Student: The target is a MaoC-like domain-containing protein from Chloroflexota.

Target sequence: MEYLEDQEEKRIQALEPGDKFTTRWGTMSEGMIDSFVRLLGLDHPLFLSDEYAKKLGFKSRVSTGILTFGYMMGLLYKAGLLRDGIYMGTDKCTHRLPVFPGDMIRGEIELLDKRVTSKGDRIVVHYHWQVRNQNDEIVSDGINTCMFPATW

Starting binder: MTEEEKLYEKIVSFAQKIVRESPDVKDEEVKKTLAKNQIEYAKDKKGIDLSDKFDELLEILLNV

Computed backbone of the complex, before any changes:
């Protein structure tokens, strides 16, 4: 599995089905969760209160699954892989394990297929993504569809 | 090697890789949180108490 930091800018146009990549690690900080919850009005006590979350059996309040996905996308953009792309959608998004403040995550992707549009000027890509935590556990996964210029 | 020693070696190796592969994990507070998480993981998920290894693990991570 190739680490993106130590290579020339990778572009998804140069990849083939079966190719795999991983991002750098990012920290899911207390402030990140607070800002995201405030921005979107996701003020469920599960995301805000350790005491509430503990009554439900968690060790602390949890991040939202939507933030986990968004942060993974940001890590992919920081690595340059998704440059010039238009995100079209996500299928089969599953959140498997909670992500807590202070946890670290990274994205791992596999290109599933790539096709050229009928006009020849774009490619449509499907890739499987997984979010992995600092304990080598998969916390979320799904399949994204993106459209890119056919040349780069 | 004992099961405890095997687990600790795996923890050290993986945590060092995380620090090495992420520039933003260089902050001392982030490394402390990572070390704490690994000790908690060992106890909660593997049933192995590595609490006496925390200072050693943190020192290793500070020097990656």
């Amino acid at each position: 599995m190739e680490y993106l930091e130590d290579q020339e800018e990778k572009r998804i146009q140069a990849l083939e089905p079966g190719d795999k990549f991983t991002t750098r690690w990012g920290t899911m900080s207390e402030g990140m969760i607070d800002s995201f919850v405030r921005l979107l009005g996701l003020d469920h006590p599960l995301f805000l209160s350790d005491e509430y979350a503990k009554k439900l059996g968690f060790k602390s309040r949890v991040s939202t699954g939507i933030l986990t996905f968004g942060y993974m996308m940001g890590l992919l953009y920081k690595a340059g892989l998704l440059r010039d792309g238009i995100y079209m959608g996500t299928d089969k998004c599953t959140h498997r394990l909670p992500v807590f403040p202070g946890d670290m995550i990274r994205g791992e992707i596999e290109l599933l297929d790539k096709r050229v549009t009928s006009k020849g000027d774009r490619i449509v890509v499907h890739y499987h993504w997984q979010v992995r935590n600092q304990n080598d556990e998969i916390v979320s996964d799904g399949i994204n569809t993106c459209m890119f210029p056919a040349t780069w | 090697m004992t099961e405890e020693e095997k687990l600790y070696e795996k923890i050290v190796s993986f945590a060092q890789k995380i620090v090495r592969e992420s520039p933003d994990v260089k902050d001392e507070e982030v490394k402390k949180t990572l070390a704490k998480n690994q000790i908690e993981y060992a106890k909660d998920k593997k049933g192995i108490d590595l609490s006496d290894k925390f200072d050693e693990l943190l020192e290793i991570l500070l020097n990656v």

Tutor: Every structure and outcome here is computed, with no measurement of binding behind it.

Student: Binder Glu21, in the first helix, forms a salt bridge with target Arg106 and meets target Tyr3 through packing and a backbone hydrogen bond. What does Glu21→Pro do?

Tutor: The modelled interface deteriorates sharply, and the binder has no reliable placement. Proline removes the negative charge and tends to disrupt helices; either could be responsible. The starting design remains the template, the best so far, on which each variant is built.

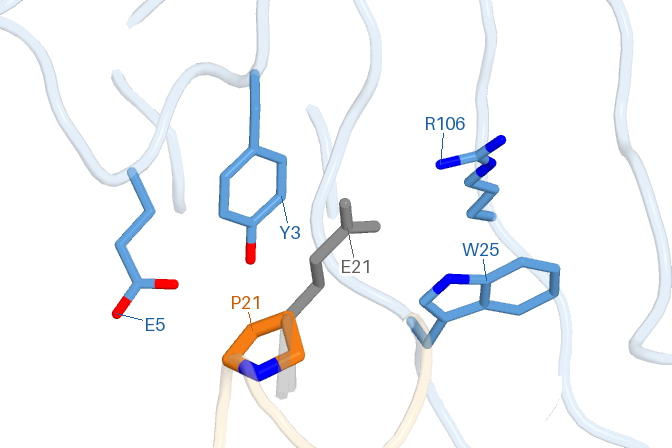
Glu21→Pro, overlaid on the template's pose near target Tyr3 and Arg106, with the old side chain gray, the new one orange and target residues blue. In every panel, a dashed line is a polar contact in that particular model; the description keeps to bonds found in a majority of the models.

Student: What about Glu21→Arg with Leu34→Phe? Leu34, in the binder's second helix, rests against target Met104 and Gln134.

Tutor: That is a large predicted loss, with no trustworthy contacts to inspect. Arginine would face the like charge of Arg106, and phenylalanine may crowd the leucine's site, but the effects cannot be separated.

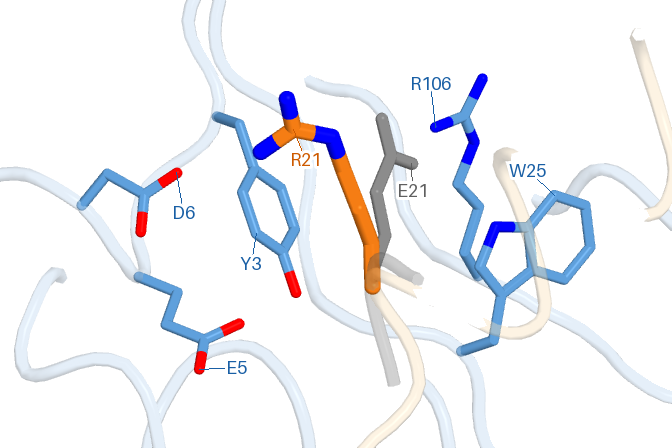
Glu21→Arg, overlaid on the template's pose near target Tyr3 and Arg106.

Student: Suppose Glu21→Tyr comes with Val30→Thr, where the second helix only grazes target Thr27 and Met104?

Tutor: The pair is predicted to be strongly deleterious, leaving the binder's position uncertain. Proline, arginine and tyrosine all give up the salt bridge to Arg106, a plausible common cause, though threonine may contribute here.

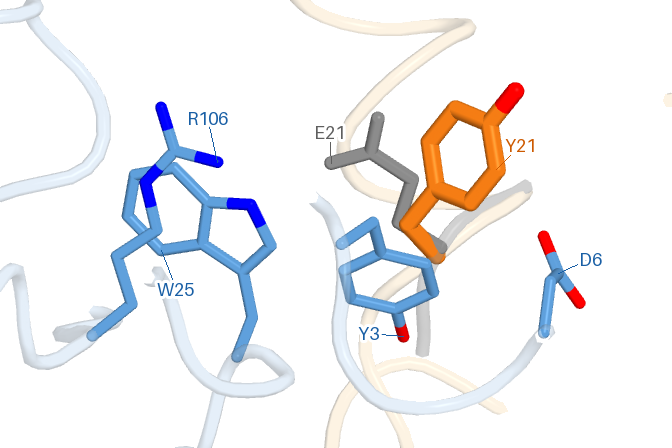
Glu21→Tyr, overlaid on the template's pose near target Tyr3, Trp25 and Arg106.

Student: Binder Gln38 hydrogen-bonds to the backbone of target Gln134, a helical turn from Leu34 and its packing on Met104. How do Leu34→Lys and Gln38→Ile fare?

Tutor: The modelled interface deteriorates greatly, and no dependable arrangement emerges. Lysine puts a charge at a largely nonpolar contact, while isoleucine's side chain cannot hydrogen-bond and is less suited to a helix. Either might matter.

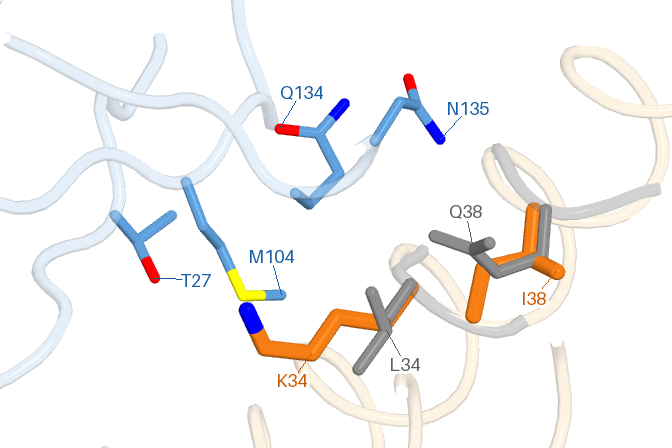
Leu34→Lys and Gln38→Ile, overlaid on the template's pose near target Met104 and Gln134.

Student: Binder Ile18, in the first helix, packs against target Trp25 and Gln134. Binder Asn37, in the second, hydrogen-bonds to Gln134 and Asn135. What follows from Ile18→Leu with Asn37→Gly?

Tutor: A predicted loss, with the docking in doubt. Glycine removes the hydrogen-bonding side chain and may loosen the helix. Leucine is a conservative replacement, but its different branching could also alter the fit.

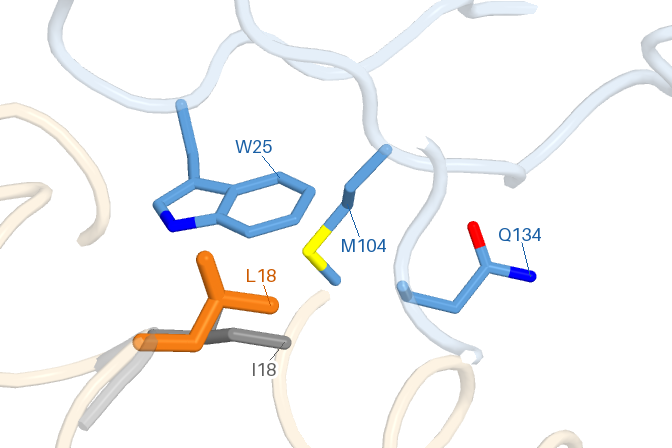
Ile18→Leu, overlaid on the template's pose near target Trp25, Met104 and Gln134.

Student: And Pro23→Gln with Tyr41→Asn? The proline, in the binder's connecting loop, touches target Arg24; the tyrosine, in the second helix, lies against target Asn135.

Tutor: This variant is predicted to be deleterious, and its pose is unresolved. Glutamine may make the loop more flexible, and asparagine offers less packing surface than tyrosine.

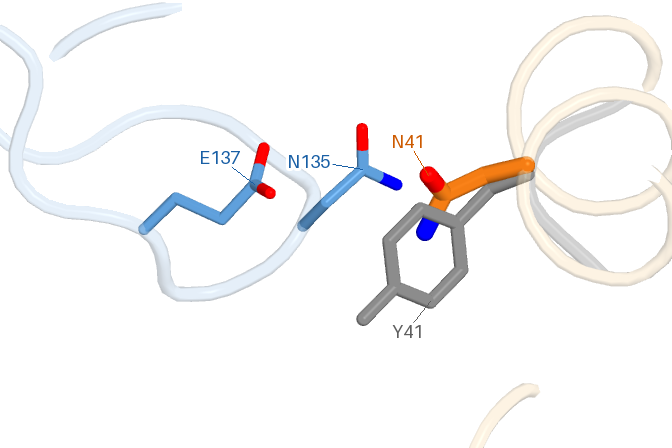
Tyr41→Asn, overlaid on the template's pose near target Asn135 and Glu137.

Student: Binder Val25, also in the loop, contacts target Met104. What happens with Val25→Trp plus Ile18→Tyr, at the contact with target Trp25?

Tutor: The modelled interface deteriorates severely, and the new contacts cannot be trusted. Both replacements put large rings where compact side chains sat, so crowding is a reasonable guess.

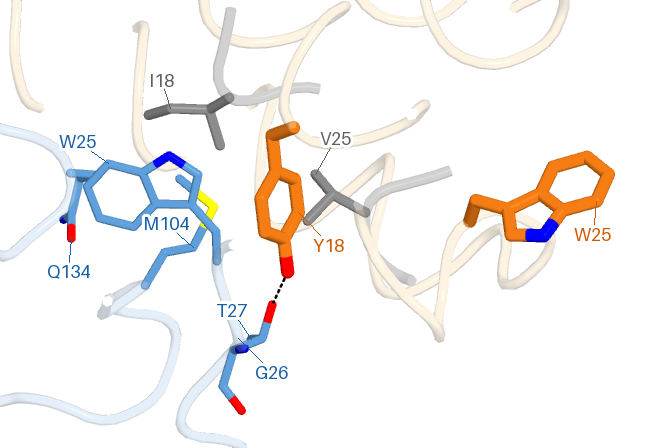
Ile18→Tyr and Val25→Trp near target Trp25, Met104 and Gln134.

Student: How about Ile18→Phe, again beside target Trp25, with Val30→Phe at the light contact with Thr27 and Met104?

Tutor: It gives a large predicted loss and no settled placement. Leucine, tyrosine and phenylalanine at binder position 18 have all appeared in poorer variants. Isoleucine's shape may matter, although each came with another replacement.

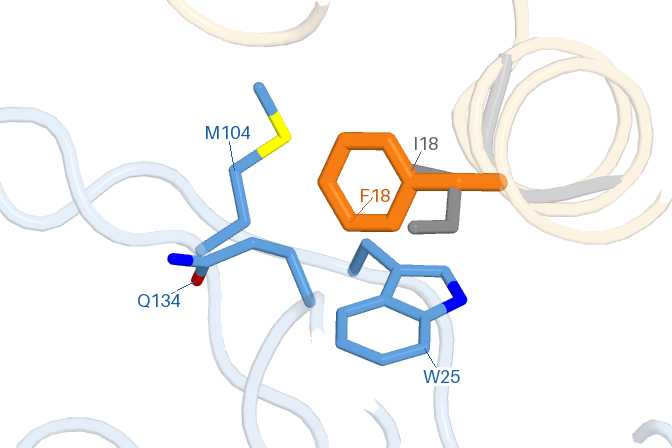
Ile18→Phe, overlaid on the template's pose near target Trp25 and Gln134.

Student: What does Tyr41→Asn do alone, at the contact with target Asn135?

Tutor: It is predicted to be deleterious, again without a credible pose. Asparagine may be too short to replace the ring's packing. This replacement could therefore account for the earlier loss alongside Pro23→Gln, whose own effect remains unknown.

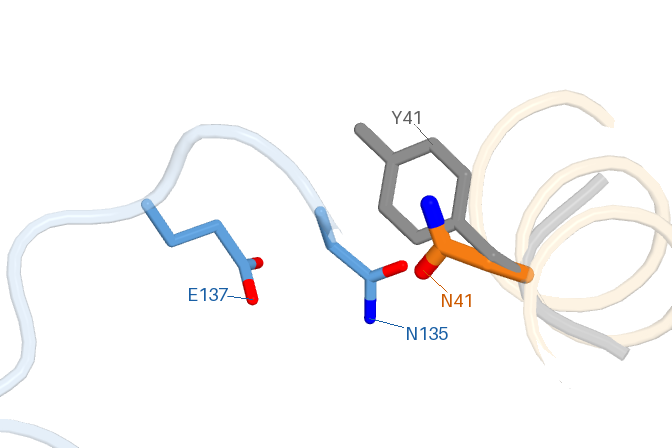
Tyr41→Asn near target Asn135 and Glu137.

Student: Take Glu21→Arg with Val25→Pro, changing the binder's partners for target Arg106 and Met104. What is the outcome?

Tutor: The modelled interface deteriorates markedly, and where the binder sits is unclear. Repulsion from Arg106 is again plausible, and proline may reshape the loop. The template is still the starting design.

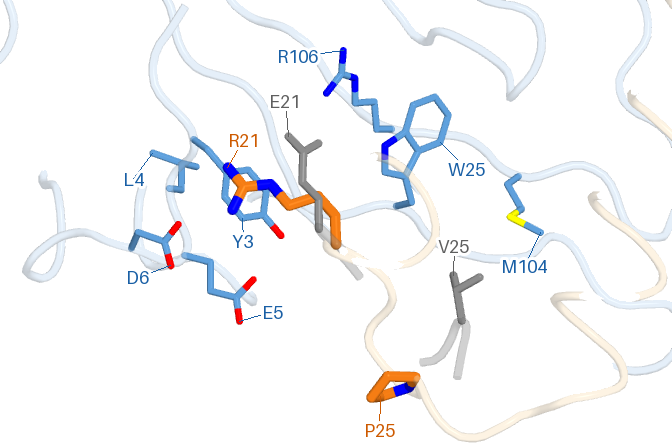
Glu21→Arg and Val25→Pro, overlaid on the template's pose near target Met104 and Arg106.

Student: Binder Asp24, in the loop, just brushes target Trp25. What if Asp24→Glu accompanies Asn37→Arg, at the hydrogen bonds to target Gln134 and Asn135?

Tutor: The modelled interface improves, and this becomes the template. Arg37 still packs against Gln134 and now reaches target Asp103 for a salt bridge and the backbone of Pro101 for a hydrogen bond. Glu24 only skims target Lys78, and some packing elsewhere goes, including binder Leu34 on Met104. Arginine's reach and charge seem the likelier cause, despite the positive target Lys59 nearby, but neither replacement is isolated.

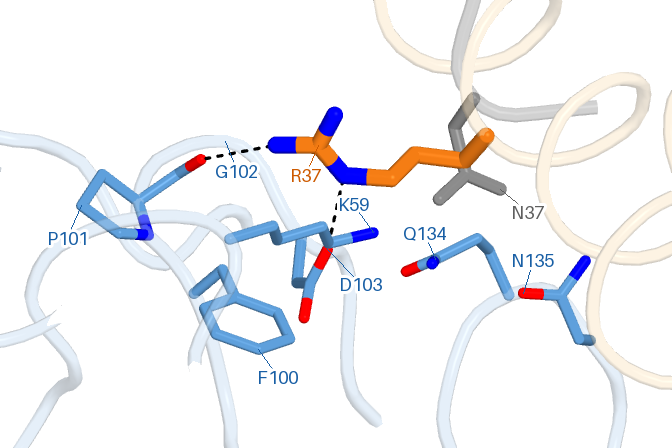
Asn37→Arg near target Lys59, Pro101, Asp103 and Gln134.

Student: Binder Glu40, in the second helix, forms a salt bridge with that Lys59. How does Glu40→Tyr fare with Glu24→Lys, next to target Lys78?

Tutor: The result is a large predicted loss with no convincing pose. Each replacement removes a negative charge near a target lysine, and one adds a positive charge, so poorer electrostatics may explain it.

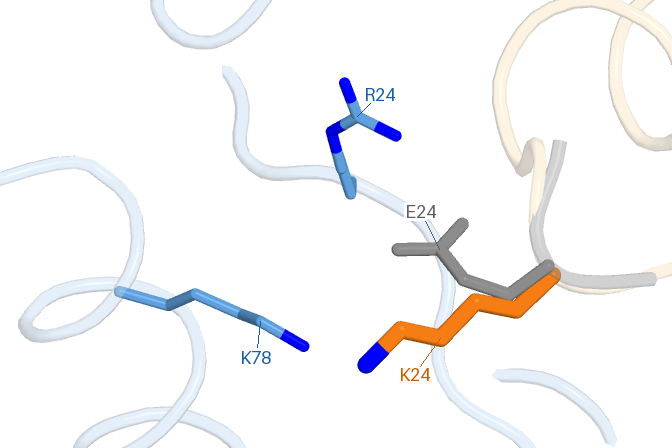
Glu24→Lys, overlaid on the template's pose near target Arg24 and Lys78.

Student: Binder Phe14, in the first helix, packs on target Trp25 and the loop from Gln134 to Asp136. Binder Thr33, in the second, sits against target Gly102. What about Phe14→Arg with Thr33→Tyr?

Tutor: Together they are predicted to be strongly deleterious, and the binder cannot be placed with confidence. Arginine gives up aromatic packing, while tyrosine may be too bulky for a close approach to glycine. This pair cannot tell us which matters.

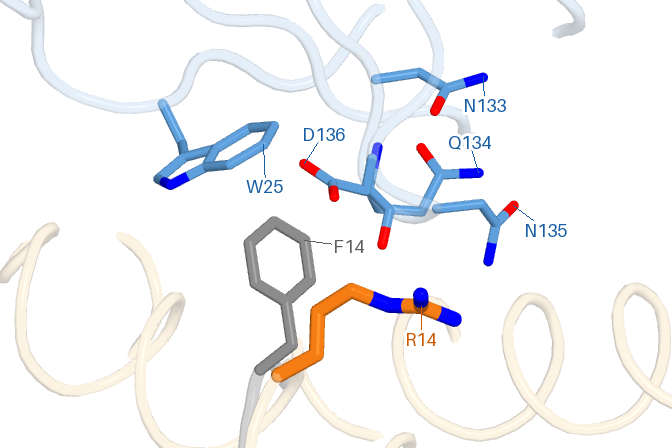
Phe14→Arg near target Trp25, Gln134 and Asp136.

Student: What does Pro23→Tyr do on its own, where the binder's loop touches target Arg24?

Tutor: It brings a predicted gain and is carried forward. Tyr23 keeps the Arg24 contact and extends to Leu75 and Lys78 on a target helix. The backbones of binder Tyr23 and Glu21 now hydrogen-bond to that of target Trp25, and binder Leu34 regains Met104. The ring probably covers nonpolar surface beyond proline's reach, while removing proline may free the loop to pair with the target's backbone.

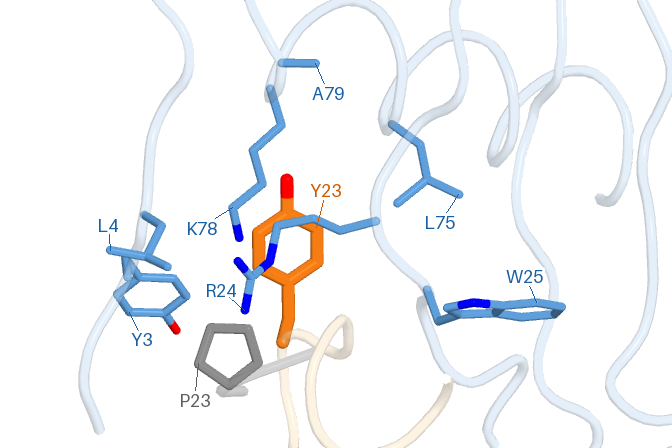
Pro23→Tyr near target Arg24, Trp25, Leu75 and Lys78, with the previous binder overlaid on the new pose.

Student: Binder Val30 now packs on target Met104, and Gln38 hydrogen-bonds to Asn135 and the backbone of Gln134. What comes of Val30→Arg with Gln38→Tyr?

Tutor: The modelled interface deteriorates substantially, leaving no reliable contacts to read. Arginine brings bulk and charge to a small nonpolar contact, and tyrosine may not fit against the target's loop.

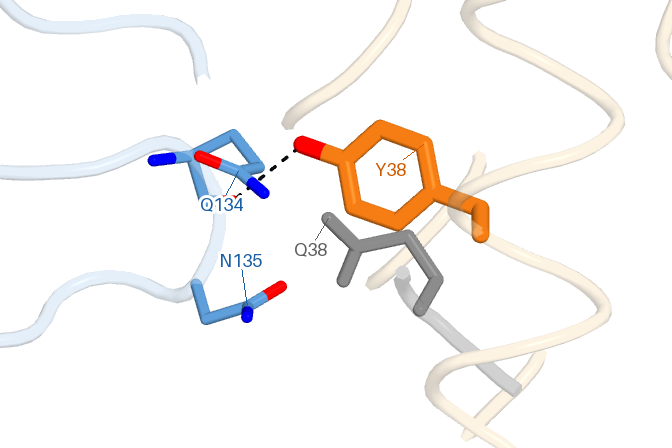
Gln38→Tyr near target Gln134 and Asn135.

Student: Binder Glu24 now hydrogen-bonds to target Thr27, while Phe14 lies against Trp25, Gln134 and Asp136. How does Phe14→Arg do with Glu24→Asp?

Tutor: This combination is predicted to be beneficial and becomes the template. Asp24 hydrogen-bonds to both the side chain and backbone of Thr27, and binder Val30 gains packing there. The shorter acid may draw the loop closer. Arg14 trades the ring's packing for contact with target Asn135, which does not obviously explain a gain. Since arginine is tolerated here, Thr33→Tyr looks more suspect in the earlier loss, although the template has changed since.

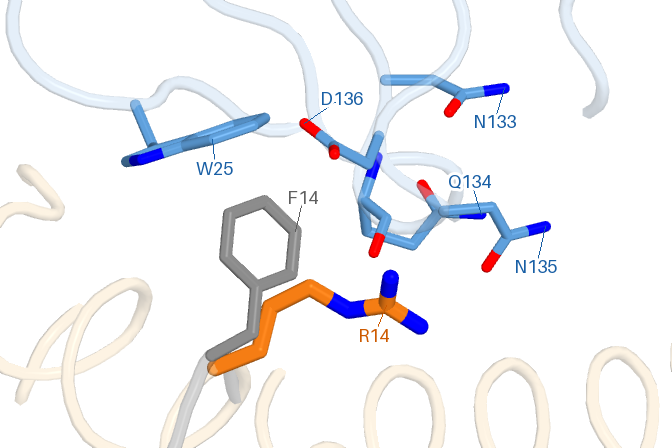
Phe14→Arg near target Trp25, Asn135 and Asp136.

Student: What about Gln38→Leu with Tyr41→His? The glutamine hydrogen-bonds to target Gln134 and Asn135, and the tyrosine packs on Asn135.

Tutor: The modelled interface improves, and both are kept. Leu38 packs against Gln134, while His41 both packs on Asn135 and hydrogen-bonds to it. Binder Arg14 shifts to a salt bridge with target Asp136 and a hydrogen bond to the backbone of Asn133. Histidine retains a ring, unlike asparagine, and may take over glutamine's polar role. Evidently position 38 can do without hydrogen bonds here, so the earlier isoleucine variant may have suffered from its shape or its partner. The credit cannot be divided.

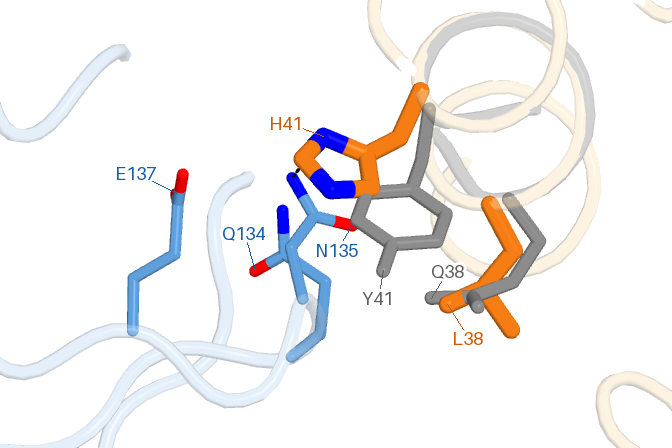
Gln38→Leu and Tyr41→His near target Gln134, Asn135 and Glu137.

Student: Binder Tyr23 contacts target Arg24, Trp25, Leu75 and Lys78, and Arg37 engages Pro101, Asp103 and Gln134. What happens with Tyr23→Pro and Arg37→Asn?

Tutor: Restoring these starting residues gives a large predicted loss. Pro23 retains only Arg24, and Asn37 only its packing on Gln134. Binder Val25 picks up Met104, but Arg14 loses its backbone partners in the target's loop. This suggests that the longer side chains help seat the whole binder, though their shares are unknown.

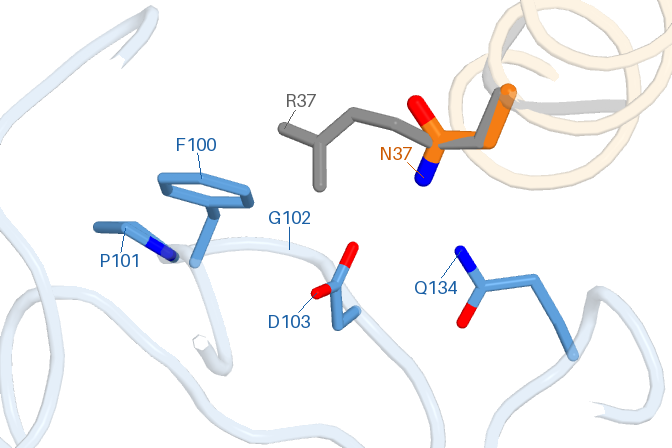
Arg37→Asn near target Pro101, Asp103 and Gln134.

Student: Which design is best overall?

Tutor: The template that gained Leu38 and His41. Its interface is confidently modelled and is a large predicted gain over the start. It carries Phe14→Arg, Pro23→Tyr, Asn37→Arg, Gln38→Leu and Tyr41→His, with position 24 back at aspartate.

Final sequence: MTEEEKLYEKIVSRAQKIVRESYDVKDEEVKKTLAKRLIEHAKDKKGIDLSDKFDELLEILLNV

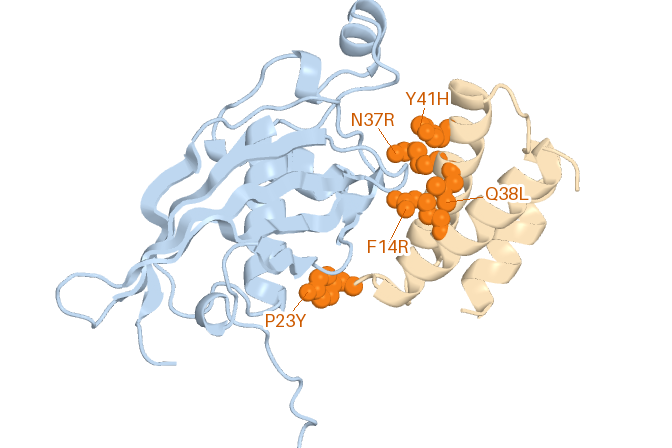
The final complex, with the target pale blue, the binder pale orange and side chains that differ from the start as orange spheres.

Student: So what does this target want from a binder?

Tutor: The predictions favor compact nonpolar side chains at binder positions 18, 30 and 34, around target Trp25, Met104 and Gln134, with a small residue at 33 against Gly102. In the binder's loop, they favor tyrosine at 23, reaching target Leu75 and Lys78, and aspartate at 24, bonding to Thr27. Against the target's Gln134 and Asn135, they favor leucine at 38 and a hydrogen-bonding ring at 41.

Charges are best matched: binder Glu21 with target Arg106, Arg37 with Asp103, Arg14 with Asp136, and an acid near target Lys59, supplied by binder Asp44 in the final model.

The predictions disfavor losing the acid at binder position 21, asparagine at 41, positive charge at 24, 30 or 34, and bulky rings at the compact contacts. Only the effects of Glu21→Pro, Tyr41→Asn and Pro23→Tyr are seen in isolation, so the other preferences are more tentative.